The target is the head tail connector.

Target sequence: MATEIQIAACKAYMRVDGDEDDELIGQLCDAAAGYLSAAGAERGKDGSARAAQYDLALWALTLHYYDHRDAVGTEAPLPLGVRPIITQLKLTRPTQT

Starting binder: NNLSKKLKRIARTIILKSLTIVLKDLAKDASPEVKDFVDKVIEDATKKISDSDSGKSIKDIVQDALEKVLEKIANN

Structure prediction before any mutation:
């Protein structure tokens, strides 16, 4: 479930003014987290490089879903910056900071 | 309480920290040239996020920094 801090970070990242989309952004953030979990991209320890990679991917993916929330019929490809991060999380699985 | 305003400041700080950690991790095994480039990209992004009202969104700053570093690594 998206927290107030997660929603605020998503809004700052995507430059959304106002609070009218907070529930939607929270739902999209939850969907992005589900995608990352299904892709094997688990967050890991707070403050670690893995957690930082996860968070950037989460915010970017949430923005992607938000930008395409009004699109009709077509799945958009992943944002450019998200794919390399997800690949690194799946392949390298850093065990240290 | 001032929670919304505090959350906005915290959100900006968290994004910058995460970007810095990711960029350094991407280049952790890279050449000194790439690490120096990454340090410059981090410094530039830090300044831009501090002045984010000057025309660039945080998304654009983060995406630009990631692209620059990933391309630099790919060329090495």
């Amino acid at each position: 479930m998206a927290t107030e801090i997660q929603i605020a970070a998503c809004k700052a990242y995507m430059r959304v003014d106002g609070d009218e989309d907070d529930e939607l952004i929270g739902q999209l953030c939850d969907a992005a987290a589900g995608y990352l979990s299904a892709a094997g991209a688990e967050r890991g320890k707070d403050g670690s490089a893995r957690a930082a990679q996860y968070d950037l991917a989460l915010w970017a993916l949430t923005l992607h879903y938000y930008d395409h929330r009004d699109a009709v019929g077509t799945e958009a490809p992943l944002p450019l910056g998200v794919r390399p991060i997800i690949t690194q999380l799946k392949l390298t699985r850093p065990t240290q900071t | 309480n001032n929670l919304s305003k505090k959350l906005k400041r915290i959100a900006r700080t968290i994004i910058l920290k995460s970007l810095t950690i990711v960029l350094k991790d991407l280049a952790k095994d890279a050449s000194p040239e790439v690490k120096d480039f990454v340090d410059k990209v981090i410094e530039d992004a830090t300044k831009k996020i501090s002045d984010s009202d000057s025309g660039k969104s945080i998304k654009d700053i983060v995406q630009d920094a990631l692209e620059k570093v990933l391309e630099k690594i790919a060329n090495n």

Every structure here is a computed model, and each effect on binding comes from calculation rather than experiment.

Problem: Val62→Gln in the binder: keep or toss, on predicted binding?

Solution: Toss; predicted binding worsens, and the starting design remains the incumbent. Val62, in the binder's third helix, rests against the target's Tyr13. With glutamine there, the variant cannot be placed reliably on the target. A compact hydrophobic group probably suits the aromatic ring better than a longer, polar amide.

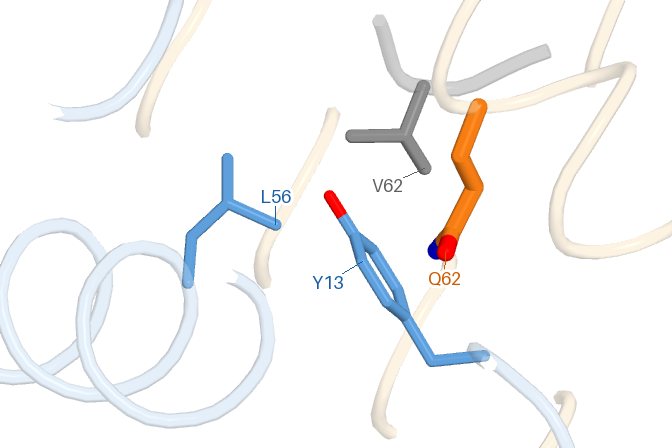
Val62→Gln near target Tyr13 and Leu56, with the old side chain gray, the new one orange and target residues blue. In every panel, a dashed line is a polar contact in that particular model; the text follows the consensus of the predictions, so the two can differ.

Problem: Evaluate Ala11→Trp with Ile15→Tyr: is the predicted binder better, worse or equivalent?

Solution: Much worse, so both are dropped. In the binder's first helix, Ala11 lies against target Ala8 and Ala9, while Ile15 nestles among target Ala9, Ala12, Tyr13 and Trp59. The variant has no dependable bound arrangement. These close-fitting sites may lack room for aromatic rings, though either edit could be responsible.

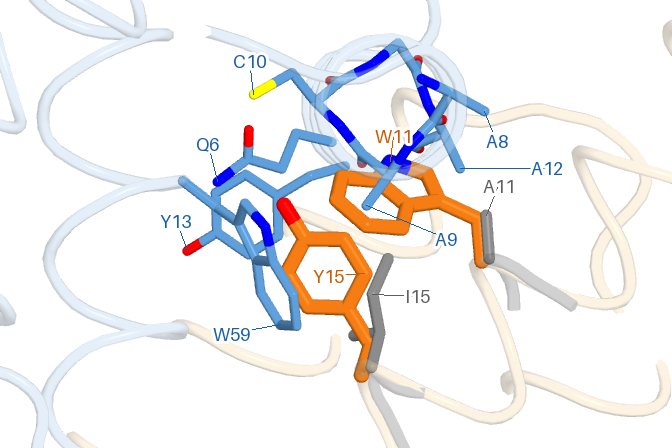
Ala11→Trp and Ile15→Tyr, laid onto the earlier design's pose near target Ala8, Ala9, Ala12, Tyr13 and Trp59.

Problem: True or false: Leu26→Tyr strengthens predicted binding.

Solution: True, and the variant becomes the incumbent. Leu26, in the first helix, has no consistent contact with the target. Tyrosine reaches far enough to brush target Gln53, Pro84, Ile85 and Gln88. A ring with a polar tip plausibly suits this mix of hydrophobic and amide groups, though the contacts are light.

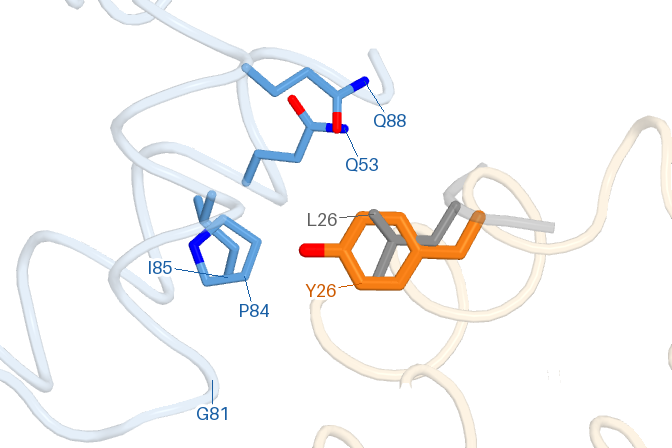
Leu26→Tyr with target Gln53, Pro84, Ile85 and Gln88.

Problem: Lys8→Phe, Asp25→Phe and Lys59→Ile: keep or toss?

Solution: Toss; modelled binding weakens. Binder position 8 trades a salt bridge with target Asp17 for contact with target Lys11 and Ala12. Phe25 still meets target Ala49 but loses the hydrogen bond to Gln53. Ile59 still touches target Tyr13 and Leu63, without the backbone hydrogen bond to Tyr13. Binder Gly55 also loses its bond to target Arg15, and binder Ile58 leaves target Ala12. The added hydrophobic surface apparently cannot repay the lost polar interactions.

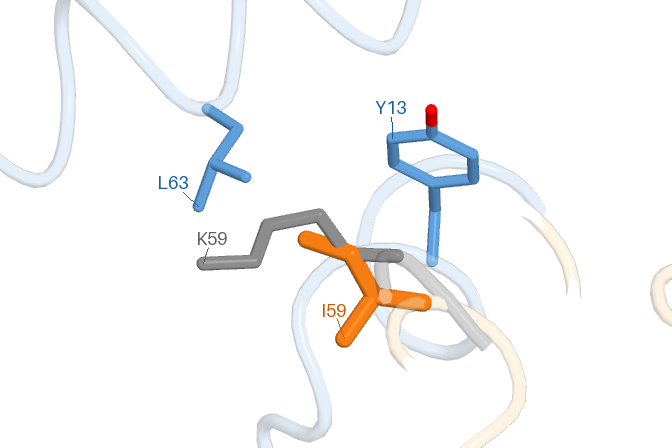
Lys59→Ile with target Tyr13 and Leu63.

Problem: Evaluate Ile14→Pro, Ile21→Leu, Ser57→Lys and Ile58→Val: better, worse or equivalent in the model?

Solution: Worse; the incumbent stays. Ile14 leans on target Trp59, which proline only grazes, and proline may also distort the first helix. Leu21 keeps target Ala52 but loses Ala49. Lys57 retains contact with target Arg15, as does Val58 with target Ala12 and Tyr13. Binder Ser4 gains hydrogen bonds to target Lys11 and Asp19, and binder Lys8 meets target Lys11, but these seem not to offset the looser packing.

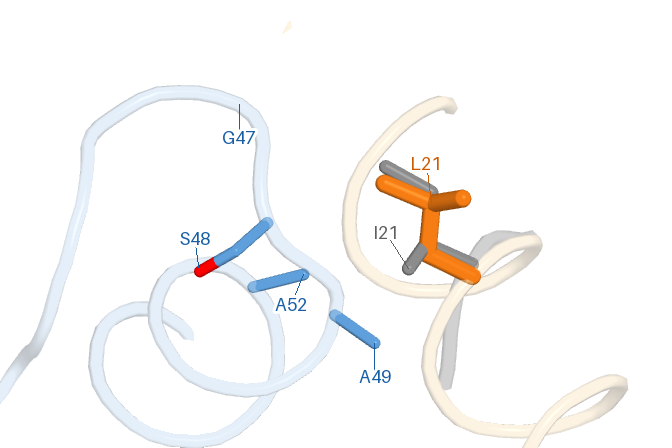
Ile21→Leu with target Gly47, Ser48, Ala49 and Ala52.

Problem: True or false: Ile15→Asn, Lys59→Phe, Gln63→Val and Glu67→Ile together strengthen predicted binding.

Solution: False; it gets far weaker, and all are discarded. In the incumbent, Ile15 contacts target Ala9, Tyr13 and Trp59, and Lys59 bonds to the backbone of target Tyr13. Gln63 skims target Tyr13 and Pro79, while Glu67 meets target Leu80. The variant's placement is too uncertain to trace contacts. Burying polar asparagine at position 15 is a plausible cause, but no edit is isolated.

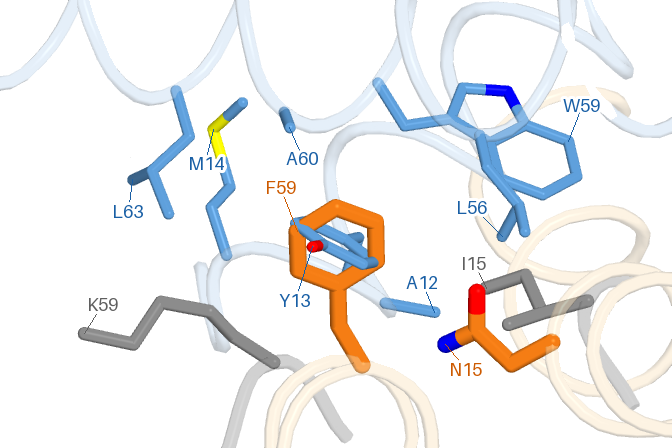
Ile15→Asn and Lys59→Phe, laid onto the earlier design's pose near target Ala12, Tyr13, Trp59 and Leu63.

Problem: Lys56→Glu, Lys59→Ala and Glu67→Val: keep or toss?

Solution: Keep; predicted binding improves, giving a new incumbent. Binder loop position 56 stays lightly in touch with target Arg15, whose positive charge may favor glutamate over lysine. Ala59 preserves the packing and backbone hydrogen bond with target Tyr13 but no longer reaches target Leu63. Position 67 shifts from target Leu80 to a faint contact with Gly81, and binder Ile15 loses target Ala9. The contacts alone do not explain the gain.

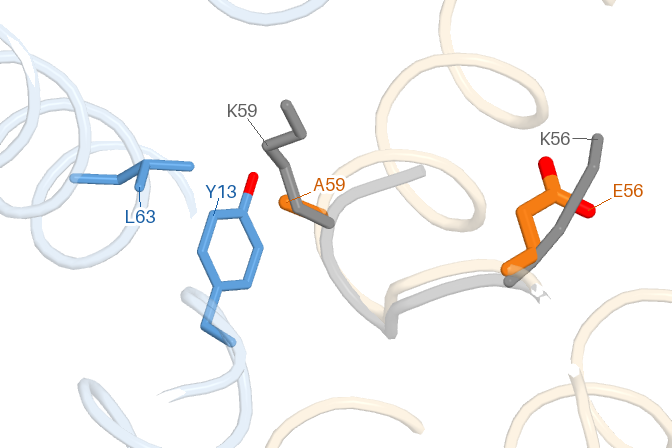
Lys59→Ala and Lys56→Glu, with target Tyr13 and Leu63.

Problem: Evaluate Ile14→Leu, Glu56→Asp and Ala59→Arg: is the predicted binder better, worse or equivalent?

Solution: Worse, so none is retained. Leu14 still covers target Trp59, but the shorter Asp56 falls away from target Arg15. Arg59 reaches target Leu63 and forms a salt bridge with target Asp67, yet loses the backbone hydrogen bond to Tyr13. Binder Ile15 swaps target Ala12 for Ala9, and binder Asp25 bonds to target Gln53. The backbone bond may matter more than these additions.

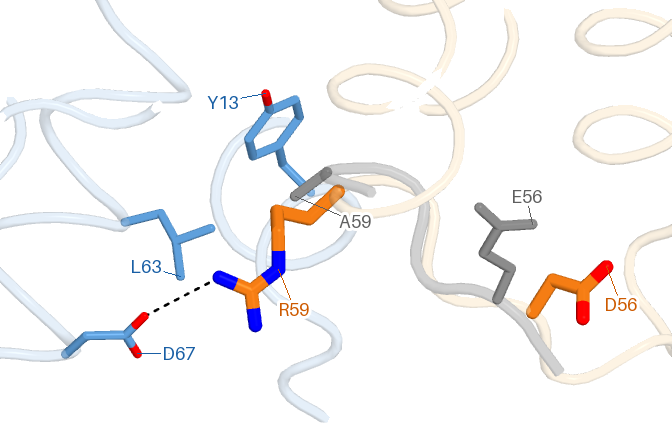
Ala59→Arg and Glu56→Asp, with target Tyr13, Leu63 and Asp67.

Problem: True or false: Gln63→Glu strengthens modelled binding.

Solution: True; this variant takes over as incumbent. Gln63, in the third helix, lies against target Pro79. Glutamate keeps that contact, adds target Gly81 and hydrogen bonds to the backbone of Gly81 and Val82. Its carboxylate probably suits the backbone NH groups where this target helix begins. Binder Leu66 also gains target Val82, while binder Leu70 draws back from target Pro84.

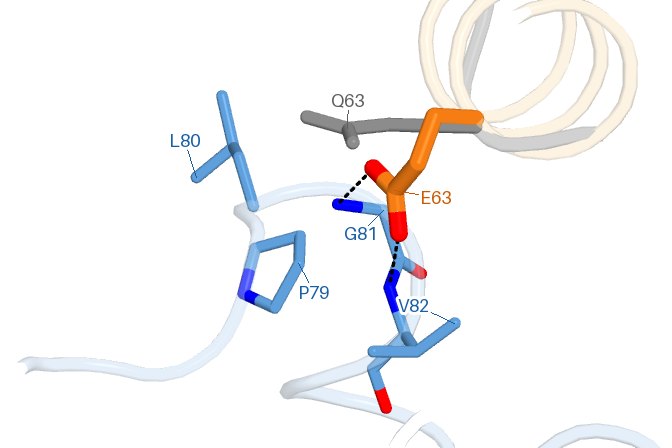
Gln63→Glu with target Pro79, Leu80, Gly81 and Val82.

Problem: Leu7→Met and Glu63→Gln: keep or toss?

Solution: Toss; binding is predicted to worsen. Met7 presses more firmly than leucine against target Glu4, Ile5 and Ala8. Gln63, however, loses the backbone hydrogen bonds and only skims target Pro79, Leu80 and Gly81, while binder Leu66 leaves target Val82. Since Gln63→Glu helps by itself, its reversal is the likely cause.

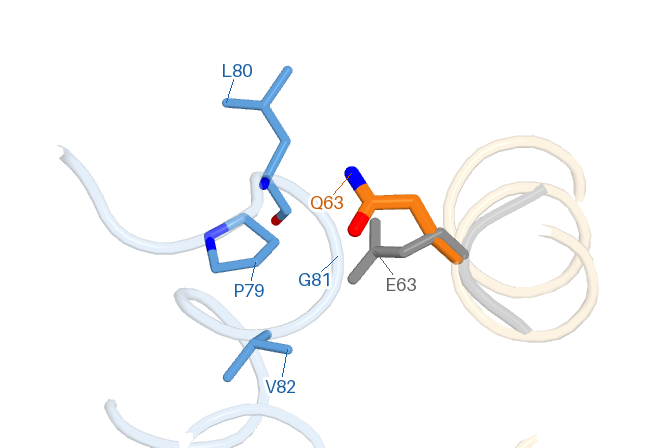
Glu63→Gln with target Pro79, Leu80, Gly81 and Val82.

Problem: Evaluate Tyr26→Phe with Ser57→Lys: better, worse or equivalent in the model?

Solution: About equivalent, and the incumbent stands. Tyr26 brushes target Gln53 and Ile85, whereas phenylalanine settles against Ile85 alone. Position 57 moves from target Arg15 to Met14, and binder Leu66 loses target Val82. The hydroxyl at 26 may be dispensable, although opposing effects could be cancelling.

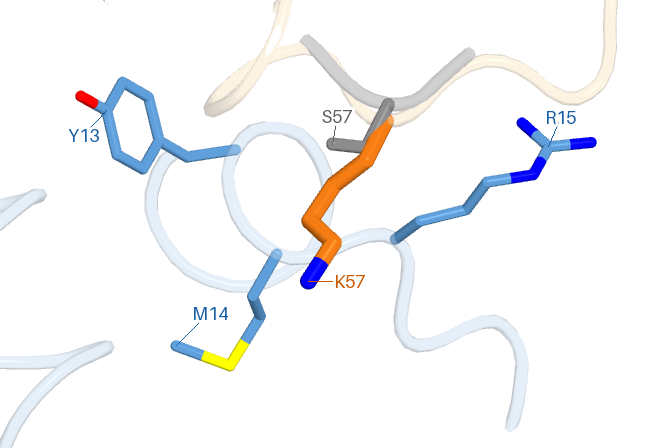
Ser57→Lys with target Tyr13, Met14 and Arg15.

Problem: True or false: Ser57→Thr with Leu70→Gln strengthens predicted binding.

Solution: True, and both join the incumbent. Thr57 lies against target Arg15, as serine does. Leu70, in the third helix, only grazes target Gly81 and Pro84, whereas glutamine hydrogen bonds to the Gly81 backbone. Giving that backbone a polar partner is a reasonable explanation, though threonine may contribute.

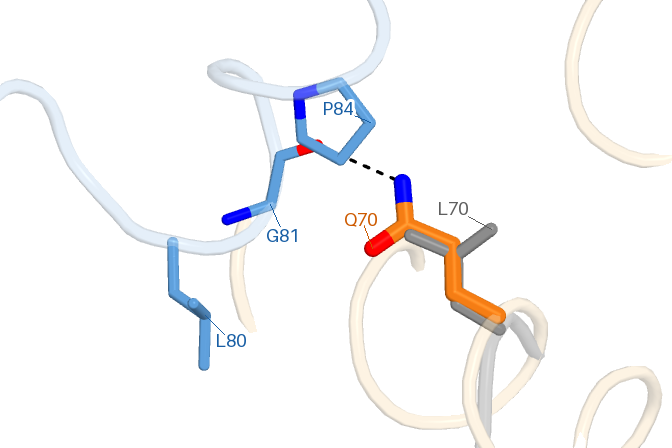
Leu70→Gln with target Leu80, Gly81 and Pro84.

Problem: Ser18→Ala, Gly55→Pro, Ile58→Pro and Ile61→Val: keep or toss?

Solution: Keep; modelled binding improves, and the incumbent takes all the edits. Like serine, Ala18 fits against target Ala52, Leu56 and Trp59, but it brings no hydroxyl into this hydrophobic patch. Pro55 still skims target Arg15, Pro58 keeps target Ala12 and Tyr13, and position 61 remains away from the target. Binder Ala11 loses target Ala9. Such similar contacts leave the gain unexplained, but the prolines may stiffen the loop and the start of the third helix.

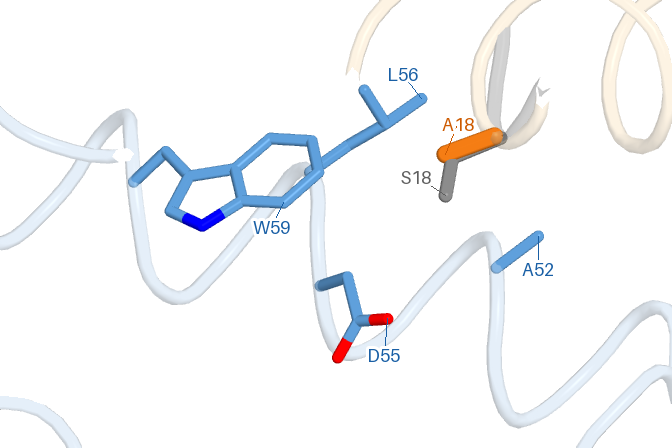
Ser18→Ala with target Ala52, Asp55, Leu56 and Trp59.

Problem: Evaluate Arg9→Leu, Asp53→Asn and Lys68→Gln: is the predicted binder better, worse or equivalent?

Solution: Roughly equivalent, so the incumbent is unchanged. These binder positions, in the first helix, loop and third helix respectively, have no lasting target contact before or after, which probably explains the tolerance. Binder Leu7 loses contact with target Ala8 at no evident cost.

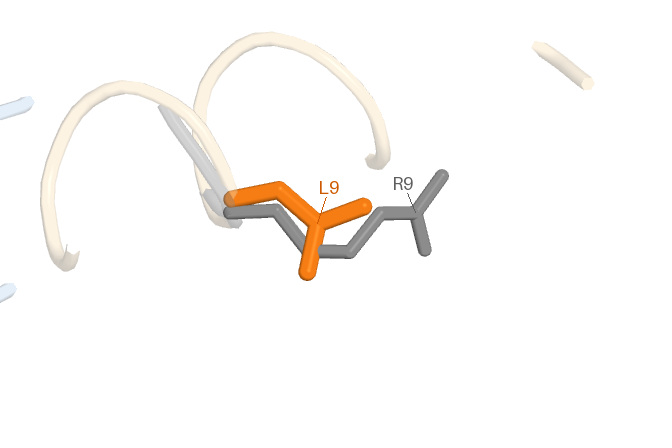
Arg9→Leu, with no target residue close enough to be drawn.

Problem: True or false: Ala18→Tyr strengthens predicted binding.

Solution: False; it gets weaker, and alanine stays. Tyrosine keeps target Ala52 and Trp59 but exchanges hydrophobic Leu56 for charged Asp55. The ring seems too large for the space alanine fills, and so turns toward a more polar neighbor.

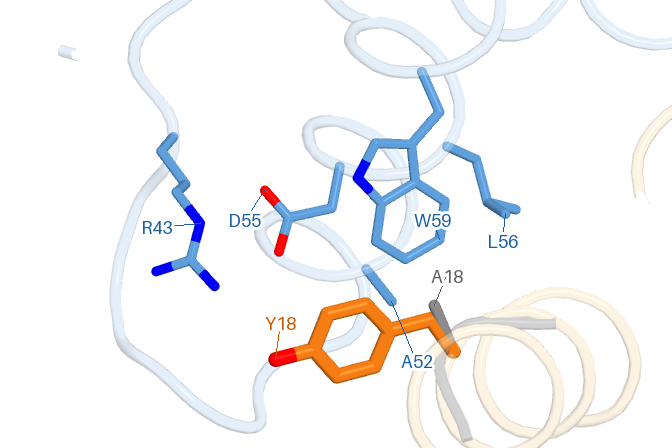
Ala18→Tyr with target Arg43, Ala52, Asp55, Leu56 and Trp59.

Problem: Ala18→Ser and Ala59→Lys: keep or toss?

Solution: Toss; predicted binding is far worse. Both edits restore starting residues. Ser18 keeps target Ala52, Leu56 and Trp59, while Lys59 keeps its backbone bond to target Tyr13 and adds Leu63. Elsewhere, binder Glu63 loses its packing and hydrogen bond with target Gly81, and binder Leu7 loses target Ala8. A buried hydroxyl or a longer side chain may shift the binder, but their effects cannot be separated.

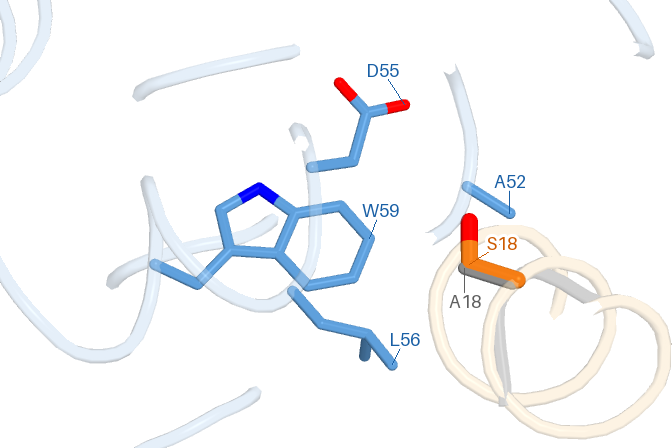
Ala18→Ser with target Ala52, Asp55, Leu56 and Trp59.

The best design overall is the incumbent reached with Ser18→Ala, Gly55→Pro, Ile58→Pro and Ile61→Val. It also carries Leu26→Tyr, Lys56→Glu, Ser57→Thr, Lys59→Ala, Gln63→Glu, Glu67→Val and Leu70→Gln. It is predicted to bind far better than the start, with a confidently modelled interface.

Final binder: NNLSKKLKRIARTIILKALTIVLKDYAKDASPEVKDFVDKVIEDATKKISDSDSPETPADVVEDALVKVQEKIANN

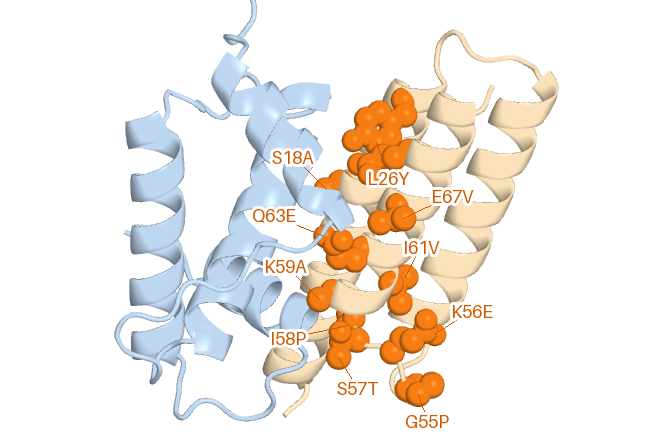
The final complex, with the target pale blue, the binder pale orange and side chains that differ from the start as orange spheres.

The predictions favor a close-fitting hydrophobic face on the binder's first helix. Small residues at 11 and 18, with branched ones at 14, 15, 21 and 22, cover target Ala8, Ala12, Tyr13, Ala49, Ala52, Leu56 and Trp59. Tyrosine at 26 helps at the edge, although its contacts are light and do not persist in the final model.

Around target Tyr13, they favor compact residues: Pro58, Val62 and an Ala59 that preserves the backbone hydrogen bond, though only position 62 is tested alone. The binder's loop supplies backbone hydrogen bonds to target Arg15. The target's Gly81 and Val82 backbone calls for polar partners, most clearly glutamate at 63 and probably glutamine at 70, with binder Leu66 and Val67 packing nearby.

The models disfavor glutamine at 62 or 63 and tyrosine at 18. From combined edits, they also suggest avoiding bulk at 11, aromatic or polar residues at 15, proline at 14, long side chains at 59, and extra contacts that come at the expense of backbone hydrogen bonds.